The target is a bacterial DUF192 domain-containing protein.

Target sequence: MSRPARWILVLSMLACGRSPPPEPRLANGEKIWISAGGVSLRVEVASTPESRSRGLMLREDLEWNEGILFVFDREGIYGFWMKDTFLPLSIAFVDSRRTIVAIEDMAPLDESIHLPPRPVLYALEVHRDWFRTHGVRVGDRLEFLGSPPPQEPGGALRDESSAPREQP

Starting nanobody, with residues numbered sequentially along each chain: QVQLVESGGGLVQAGGSLRLSCAASGSIPSFYSSGWYRQAPGKQRELVATISSGGSTDYADSVKGRFTISRDNAKNTVYLQMNSLKPEDTAVYYCRHTEISGRLIQVYWGQGTQVTVSS

Backbone model:
């Protein structure tokens, strides 16, 4: 007896001009849009043991506003290191409530182990400094967007090209 | 899905011995390393002993010569033999296993077992 989700979304749009879209499935290997602390980026989903194990190993490029989202089957303590990983990365550890619980920088090829301070269900890797540059902090949340975010609808907020944004 | 169950804790007088066991069950992976950690009230959790998959062991200075870590791979069990116990050994003891696969280090913790050493 429930109405289709699409019709519910239309009704919500009339209330505020936008209803929350259905959350995307986090299917392995797909590129999806997410936001972290309200900042949008496109991520490749790693949701199988093989893709999570590989991550960004041997990759030599990554667009500035792109990353990889690790999706685990259950909450746990999942550590990361930079073996065979050439890109300078930052990682956000994210719990089942989609809250960022830790952010750490990871140097290329450094085999130091990075552990979350408590169980997590996701991890998000981006270019080093991406979180700091965009003001994304511990306590911020991830949101999984159902479609690409609106293309800079209020004017050009800024170019989100691969050029790094250097901040002190 | 690995479950770790510690046993063998309890109350013991100074100078006594205890043997802790950590049995792994469920979908048991090949562990890269195994170890025991302990946490006294108000203190950070600290390493006590480790054993690598190849059998190499390492110990905290405070327990060296008194504690022995060992492993029985057929039983998927790691042991900590604790001899010459002192009141400062009083803590919750945690079993930890580590699995490494590519970029990932998966860490498994037990629930902990209390060891209390009375003077």
């Amino acid at each position: 007896m429930s109405r289709p989700a699409r019709w519910i979304l239309v009704l919500s749009m009339l209330a505020c001009g936008r209803s929350p879209p259905p959350e995307p499935r986090l299917a392995n290997g797909e590129k999806i849009w997410i936001s972290a602390g309200g900042v949008s980026l496109r991520v490749e989903v790693a949701s199988t043991p093989e893709s999570r194990s590989r991550g960004l190993m041997l990759r030599e490029d990554l667009e500035w506003n792109e990353g990889i989202l690790f999706v685990f089957d259950r909450e746990g303590i999942y550590g990361f290191w930079m073996k065979d990983t050439f890109l300078p990365l930052s990682i956000a550890f994210v719990d089942s409530r989609r809250t960022i619980v830790a952010i750490e920088d990871m140097a290329p090829l450094d085999e130091s182990i990075h552990l979350p301070p408590r169980p997590v269900l996701y991890a998000l890797e981006v270019h080093r400094d991406w979180f700091r540059t965009h003001g994304v902090r511990v306590g911020d949340r991830l949101e999984f967007l159902g479609s690409p975010p609106p293309q800079e609808p209020g004017g050009a907020l800024r170019d989100e090209s691969s050029a790094p944004r250097e901040q002190p | 899905q690995v479950q770790l169950v510690e046993s063998g804790g309890g109350l013991v007088q100074a100078g006594g011995s205890l043997r802790l066991s950590c049995a792994a069950s469920g979908s048991i992976p090949s562990f890269y390393s195994s170890g025991w950690y302990r946490q006294a009230p108000g203190k950070q959790r600290e390493l006590v002993a480790t054993i690598s998959s190849g059998g190499s062991t390492d110990y905290a200075d405070s327990v060296k010569g008194r504690f022995t870590i060992s492993r029985d791979n057929a039983k998927n069990t790691v042991y900590l033999q604790m001899n010459s116990l002192k009141p400062e050994d009083t803590a919750v003891y945690y079993c930890r296993h580590t699995e490494i696969s590519g970029r990932l280090i998966q860490v498994y913790w037990g629930q902990g077992t209390q060891v209390t050493v009375s003077s």

All structures and outcomes here are computed predictions, and none has been tested by experiment.

## Phenylalanine at 104

What does L104→F do in the binder's CDR3 loop? Computed binding goes down, so the starting design remains the reference, the design against which each new variant is compared. L104 rests against the target's R52, F72 and F80. An aromatic ring might seem a good match for those phenylalanines, but the variant cannot be placed reliably on the target. The larger, stiffer side chain may not fit the space.

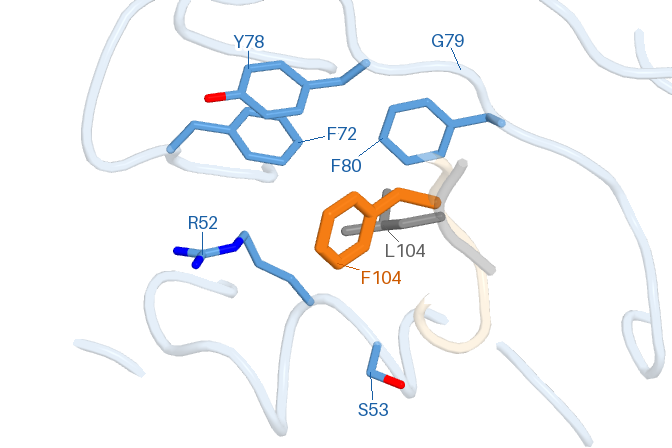
L104→F is shown near the target's R52, F72 and F80, with the old side chain gray, the new one orange and target residues blue. These views use one predicted model apiece and draw its polar contacts as dashes; some don't hold up in repeat predictions, and the text doesn't count them.

## Aspartate at 102

How does the design fare with G102→D, also in CDR3? Computed binding goes down sharply, and the reference stands. G102 hydrogen-bonds through its backbone to the target's S53 and W81, whereas the aspartate variant has no dependable bound structure. Glycine takes up little room and allows unusual backbone angles, and either property could matter here.

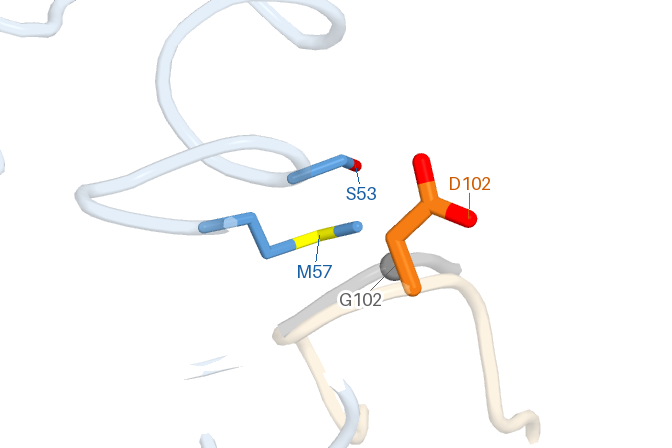
G102→D is shown with the target's S53 and M57.

## Aspartate at 103, phenylalanine at 105

What happens when CDR3 takes R103→D/I105→F? The pair is predicted to diminish binding greatly and is dropped. In the reference, R103 forms a salt bridge with the target's E125, hydrogen-bonds to T85 and the W81 backbone, and lies against S53, M57 and T85. Its own backbone pairs with those of S53 and W81. I105 makes a backbone hydrogen bond with the target's G79 and nestles among G79, F80, W81 and I113.

The variant's position on the target is uncertain. Aspartate could repel E125 and phenylalanine could crowd its neighbors, but their effects cannot be separated.

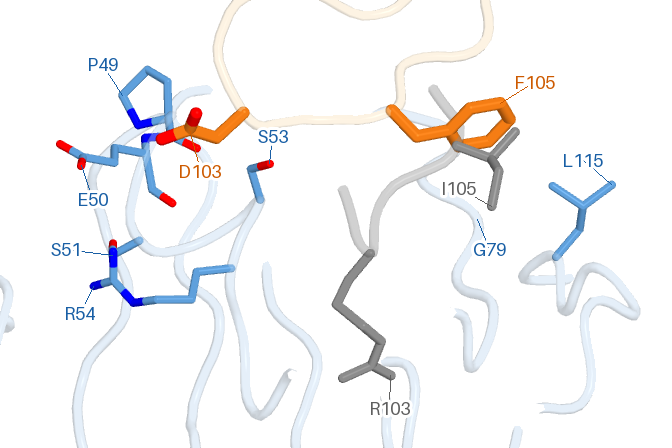
R103→D/I105→F is laid onto the earlier design's pose, with target residues including S53, R54, G79 and L115.

## Tyrosine at 103

What about R103→Y on its own? It is predicted to be very harmful, and arginine stays. Tyrosine can donate a hydrogen bond, but it lacks the positive charge that R103 offers the target's E125, and its ring is much less flexible. No trustworthy complex emerges, so these explanations remain inferences.

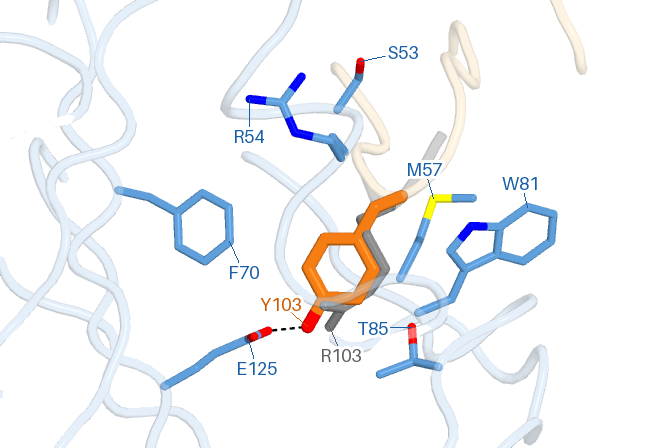
R103→Y is shown with the target's M57, W81, T85 and E125.

## Lysine at 103

How does R103→K compare with the reference? Computed binding goes down, and the substitution is not kept. Lysine preserves the positive charge, yet the variant finds no well-defined place on the target. Arginine's broad guanidinium group can reach the target's E125, T85 and W81 together, which lysine's single amino group probably cannot.

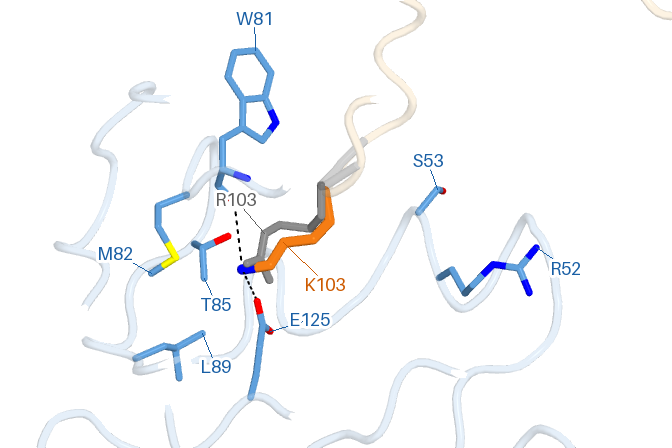
R103→K is shown with the target's W81, M82, T85 and E125.

## Valine at 104

What is the effect of L104→V? It is predicted to boost binding, and this variant becomes the reference. V104 keeps leucine's contacts with the target's R52, F72 and F80 and also touches Y78. Taken with the phenylalanine result, this suggests that a compact hydrophobic side chain fits best. Valine's branching near the backbone may also favor an extended shape in this part of CDR3.

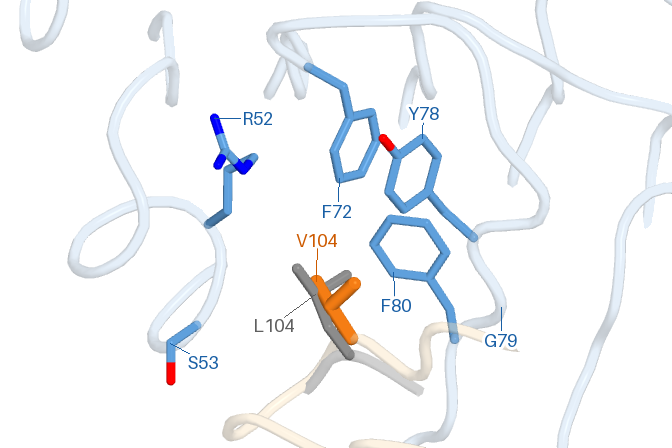
L104→V is shown with the target's R52, F72, Y78 and F80.

## Glycine at 29

Over in CDR1, what does P29→G change? Computed binding goes up, and G29 joins V104 in the reference. Neither proline nor glycine touches the target consistently here, but the binder's nearby Y32 gains a contact with the target's I113. Removing proline's rigid ring may let the loop shift and bring Y32 into place.

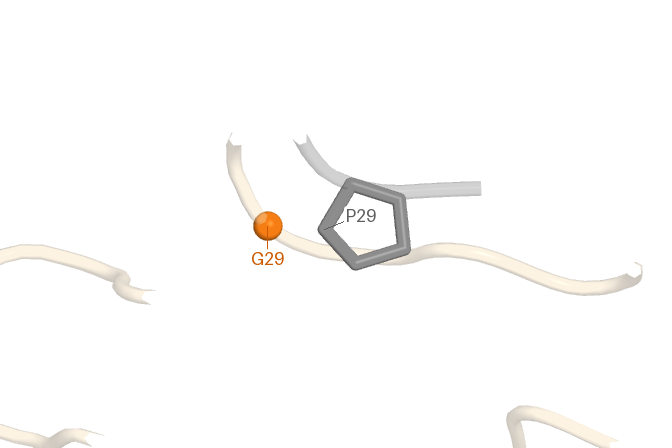
P29→G is shown with the old binder laid onto the new pose and no target residue close enough to be drawn.

## Glutamine at 105

Back in CDR3, what follows from I105→Q? The substitution is predicted to diminish binding severely and is set aside. I105 sits against the target's F80, W81 and I113, a largely nonpolar surface, and with glutamine the binding arrangement becomes unclear. A polar amide is probably poorly compensated for the water it gives up there.

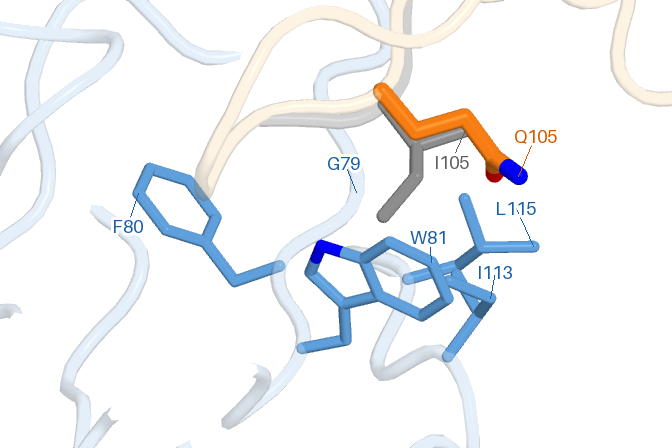
I105→Q is shown with the target's G79, F80, W81 and I113.

## Leucines at 103 and 105

How does R103→L/I105→L perform? Computed binding drops steeply, leaving the reference as it is. Leucine at 103 cannot reproduce arginine's side-chain bonds to the target's E125, T85 and W81. At 105 it keeps the hydrophobic character but moves the branch point, which could alter the fit against F80, W81 and I113. The complex is too uncertain to inspect, and the pair does not reveal whether L105 alone would be tolerated.

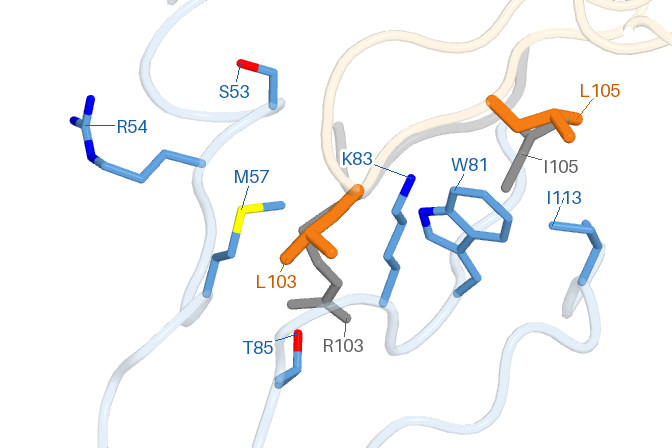
R103→L/I105→L is shown with target residues including M57, W81, T85 and I113.

## Serine at 102

What does the design make of G102→S? This too is predicted to be very harmful, so glycine remains. With no reliable complex, the backbone bonds from position 102 to the target's S53 and W81 can no longer be confirmed. Since small, neutral serine is also poorly tolerated, charge alone seems unlikely to explain the aspartate result. The position appears to need glycine's minimal size or backbone freedom.

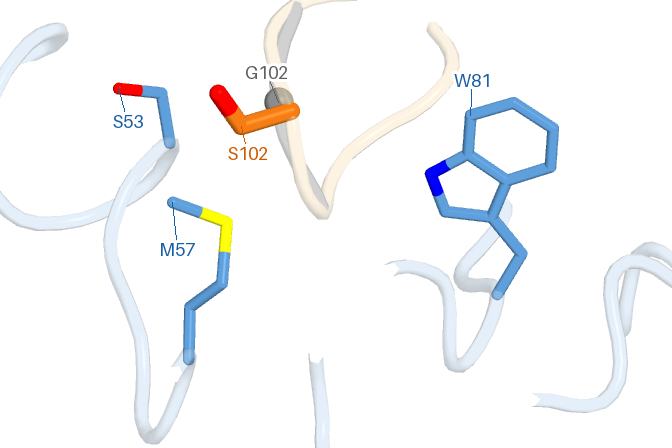
G102→S is shown with the target's S53, M57 and W81.

## Phenylalanine at 101

One step along CDR3, what does S101→F do? It is predicted to be harmless, with about the same computed binding, and the reference keeps serine. S101 hydrogen-bonds to the target's S53 through both backbone and side chain. F101 gives up those bonds and leans on P49 and S53, while the binder's G102 also loses its bond to S53. The new packing may roughly offset the lost hydrogen bonds.

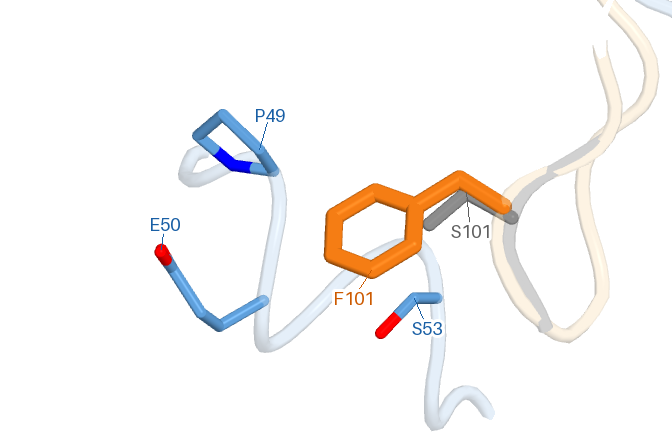
S101→F is shown with the target's P49, E50 and S53.

## Methionine at 103

Where does R103→M leave the design? Computed binding goes down a long way, and the variant is discarded. M103 retains the backbone pairing with the target's S53 and W81 and touches R54 and M57. However, the salt bridge to E125 and the side-chain bonds to T85 and W81 disappear, as does the binder's S101 side-chain bond to S53. A long, flexible side chain seems insufficient without arginine's charged, hydrogen-bonding tip.

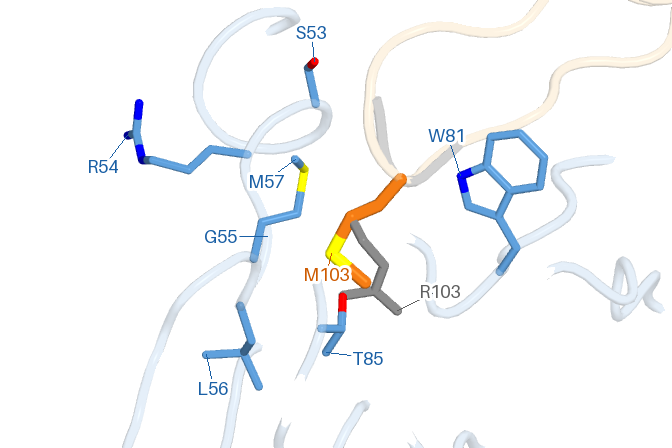
R103→M is shown with the target's S53, R54, M57, W81 and T85.

## Lysine at 102, histidine at 103

What comes of G102→K/R103→H? The combination is predicted to diminish binding greatly and is not carried forward. It replaces both residues whose backbones bond to the target's S53 and W81, and no convincing complex is found. A long side chain at 102 is a plausible problem, given the aspartate and serine results, but this variant alone cannot apportion the loss.

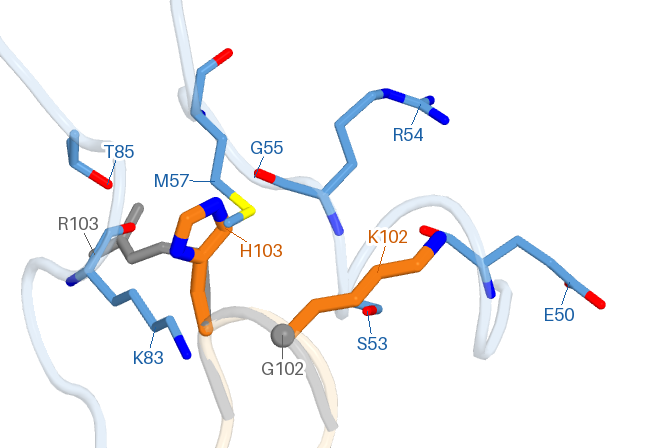
G102→K/R103→H is laid onto the earlier design's pose, with target residues including S53, R54, M57 and T85.

## Histidine at 103

And R103→H, with G102 left in place? Computed binding goes down, though less than with the pair, and the reference is unchanged. The gap suggests that K102 adds a cost of its own.

H103 keeps the backbone pairing with the target's S53 and W81 and the side-chain bond to the W81 backbone. It also touches G55, M57, F70, F80 and E125. But a hydrogen bond to E125 replaces the salt bridge, the T85 bond is lost, and the binder's V104 no longer touches Y78. Histidine seems to reproduce only part of arginine's polar network.

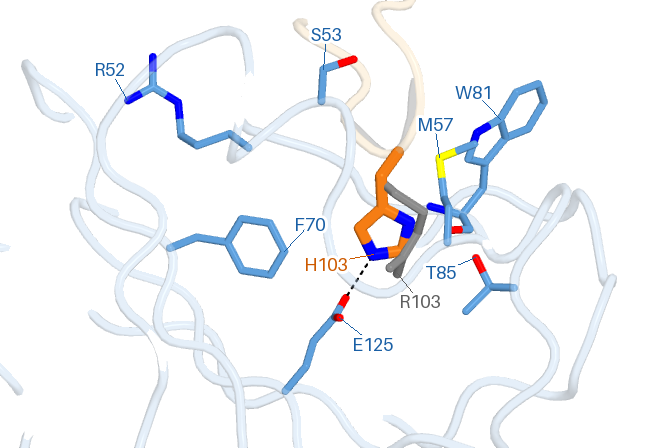
R103→H is shown with the target's M57, F70, W81, T85 and E125.

## Threonine at 105

How does I105→T turn out? It is predicted to be very harmful, and isoleucine is retained. T105 keeps the backbone bond to the target's G79, adds a side-chain bond to that same backbone, and still touches I113. It loses contact with F80 and W81, however. As with glutamine, the likely lesson is that polar groups cannot replace hydrophobic packing here.

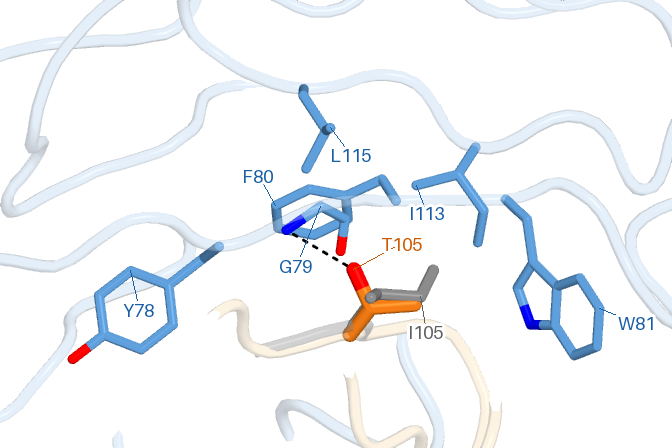
I105→T is shown with the target's G79, F80, W81 and I113.

## Valine at 100, phenylalanine at 106

What do the CDR3 substitutions I100→V/Q106→F do together? They are predicted to be helpful, and both enter the reference. V100 touches the target's W81 as isoleucine does, and F106 takes glutamine's place against Y78. Elsewhere in the binder, Y32 gains contact with W81, while Q1 stops packing against the target's R74 and V104 against Y78.

An aromatic ring may suit Y78 better, and the smaller valine may make room for Y32. Neither substitution is tested alone, so the gain belongs to the pair.

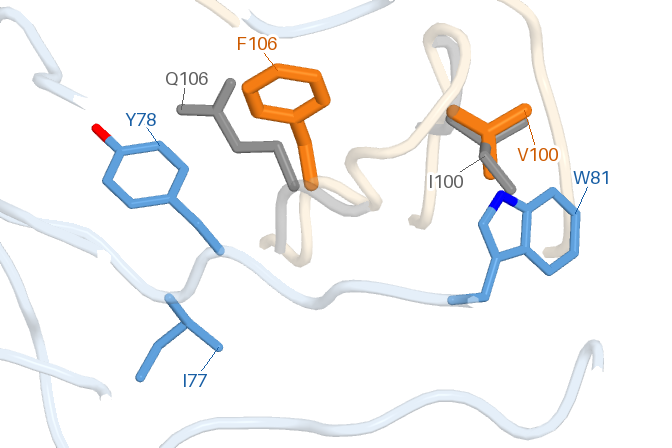
I100→V/Q106→F is shown with the target's I77, Y78 and W81.

## Glycine at 32

What is the result of Y32→G in CDR1? Computed binding falls sharply, so Y32 stays. Its ring lies against the target's W81 and I113, whereas glycine makes no lasting contact. CDR3 is affected too: S101 loses its side-chain bond to the target's S53, and I105 loses contact with F80. The tyrosine may both cover a hydrophobic patch and brace the neighboring loop.

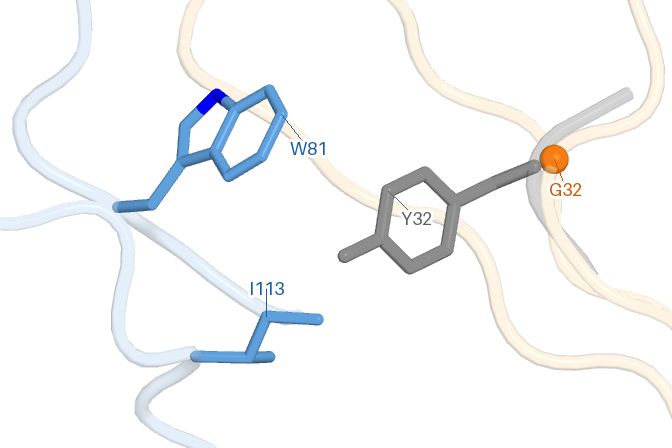
Y32→G is shown with the target's W81 and I113.

## Tyrosine at 106

What does F106→Y bring to CDR3? It is predicted to boost binding, and the variant becomes the reference. Y106 keeps phenylalanine's contact with the target's Y78 and reaches F72 as well. No hydrogen bond appears for the added hydroxyl, so the gain may come from fuller packing against these aromatic residues.

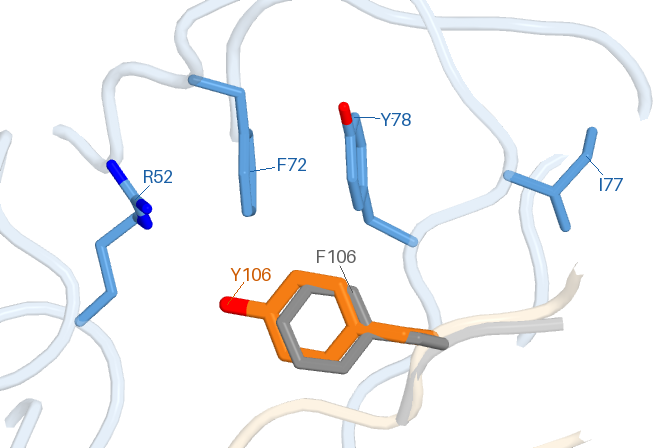
F106→Y is shown with the target's R52, F72, I77 and Y78.

## What this target wants

The best design overall carries P29→G/I100→V/L104→V/Q106→Y. Its predicted binding is far better than that of the starting nanobody, and its interface is modelled with confidence.

Final sequence: QVQLVESGGGLVQAGGSLRLSCAASGSIGSFYSSGWYRQAPGKQRELVATISSGGSTDYADSVKGRFTISRDNAKNTVYLQMNSLKPEDTAVYYCRHTEVSGRVIYVYWGQGTQVTVSS

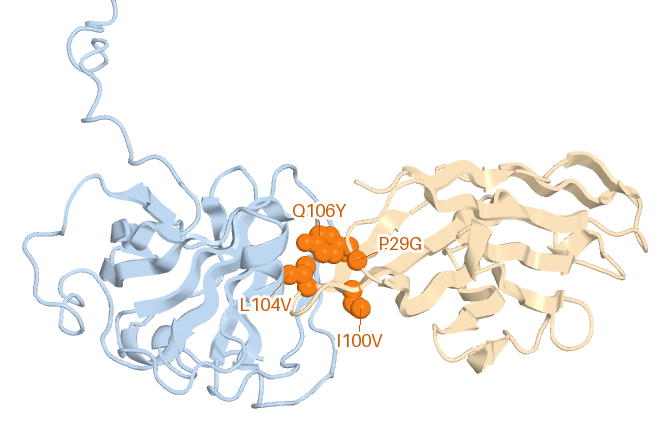
The whole final complex is shown with the target pale blue, the binder pale orange and the side chains that differ from the start as orange spheres.

The predictions favor a CDR3 that lies along the target and bonds to its backbone: the binder's R103 with S53 and W81, I105 with G79, and V107 with I77. Its most demanding positions call for glycine at 102, arginine at 103 to engage the target's E125, T85 and W81, and hydrophobic isoleucine at 105 against F80, W81 and I113.

Around that core, they favor compact valine at 104 against the target's R52, F72 and F80, and tyrosine at 106 against F72 and Y78. Valine at 100 touches W81, though its separate benefit is unknown, and position 101 accepts either serine or phenylalanine. In CDR1, the preference is for flexible glycine at 29 and a tyrosine ring at 32 to cover the target's W81 and I113.

The changes to avoid, on these predictions, are adding a side chain at 102, replacing R103 even with lysine, putting a bulky ring at 104, making 105 polar, and removing the ring at 32.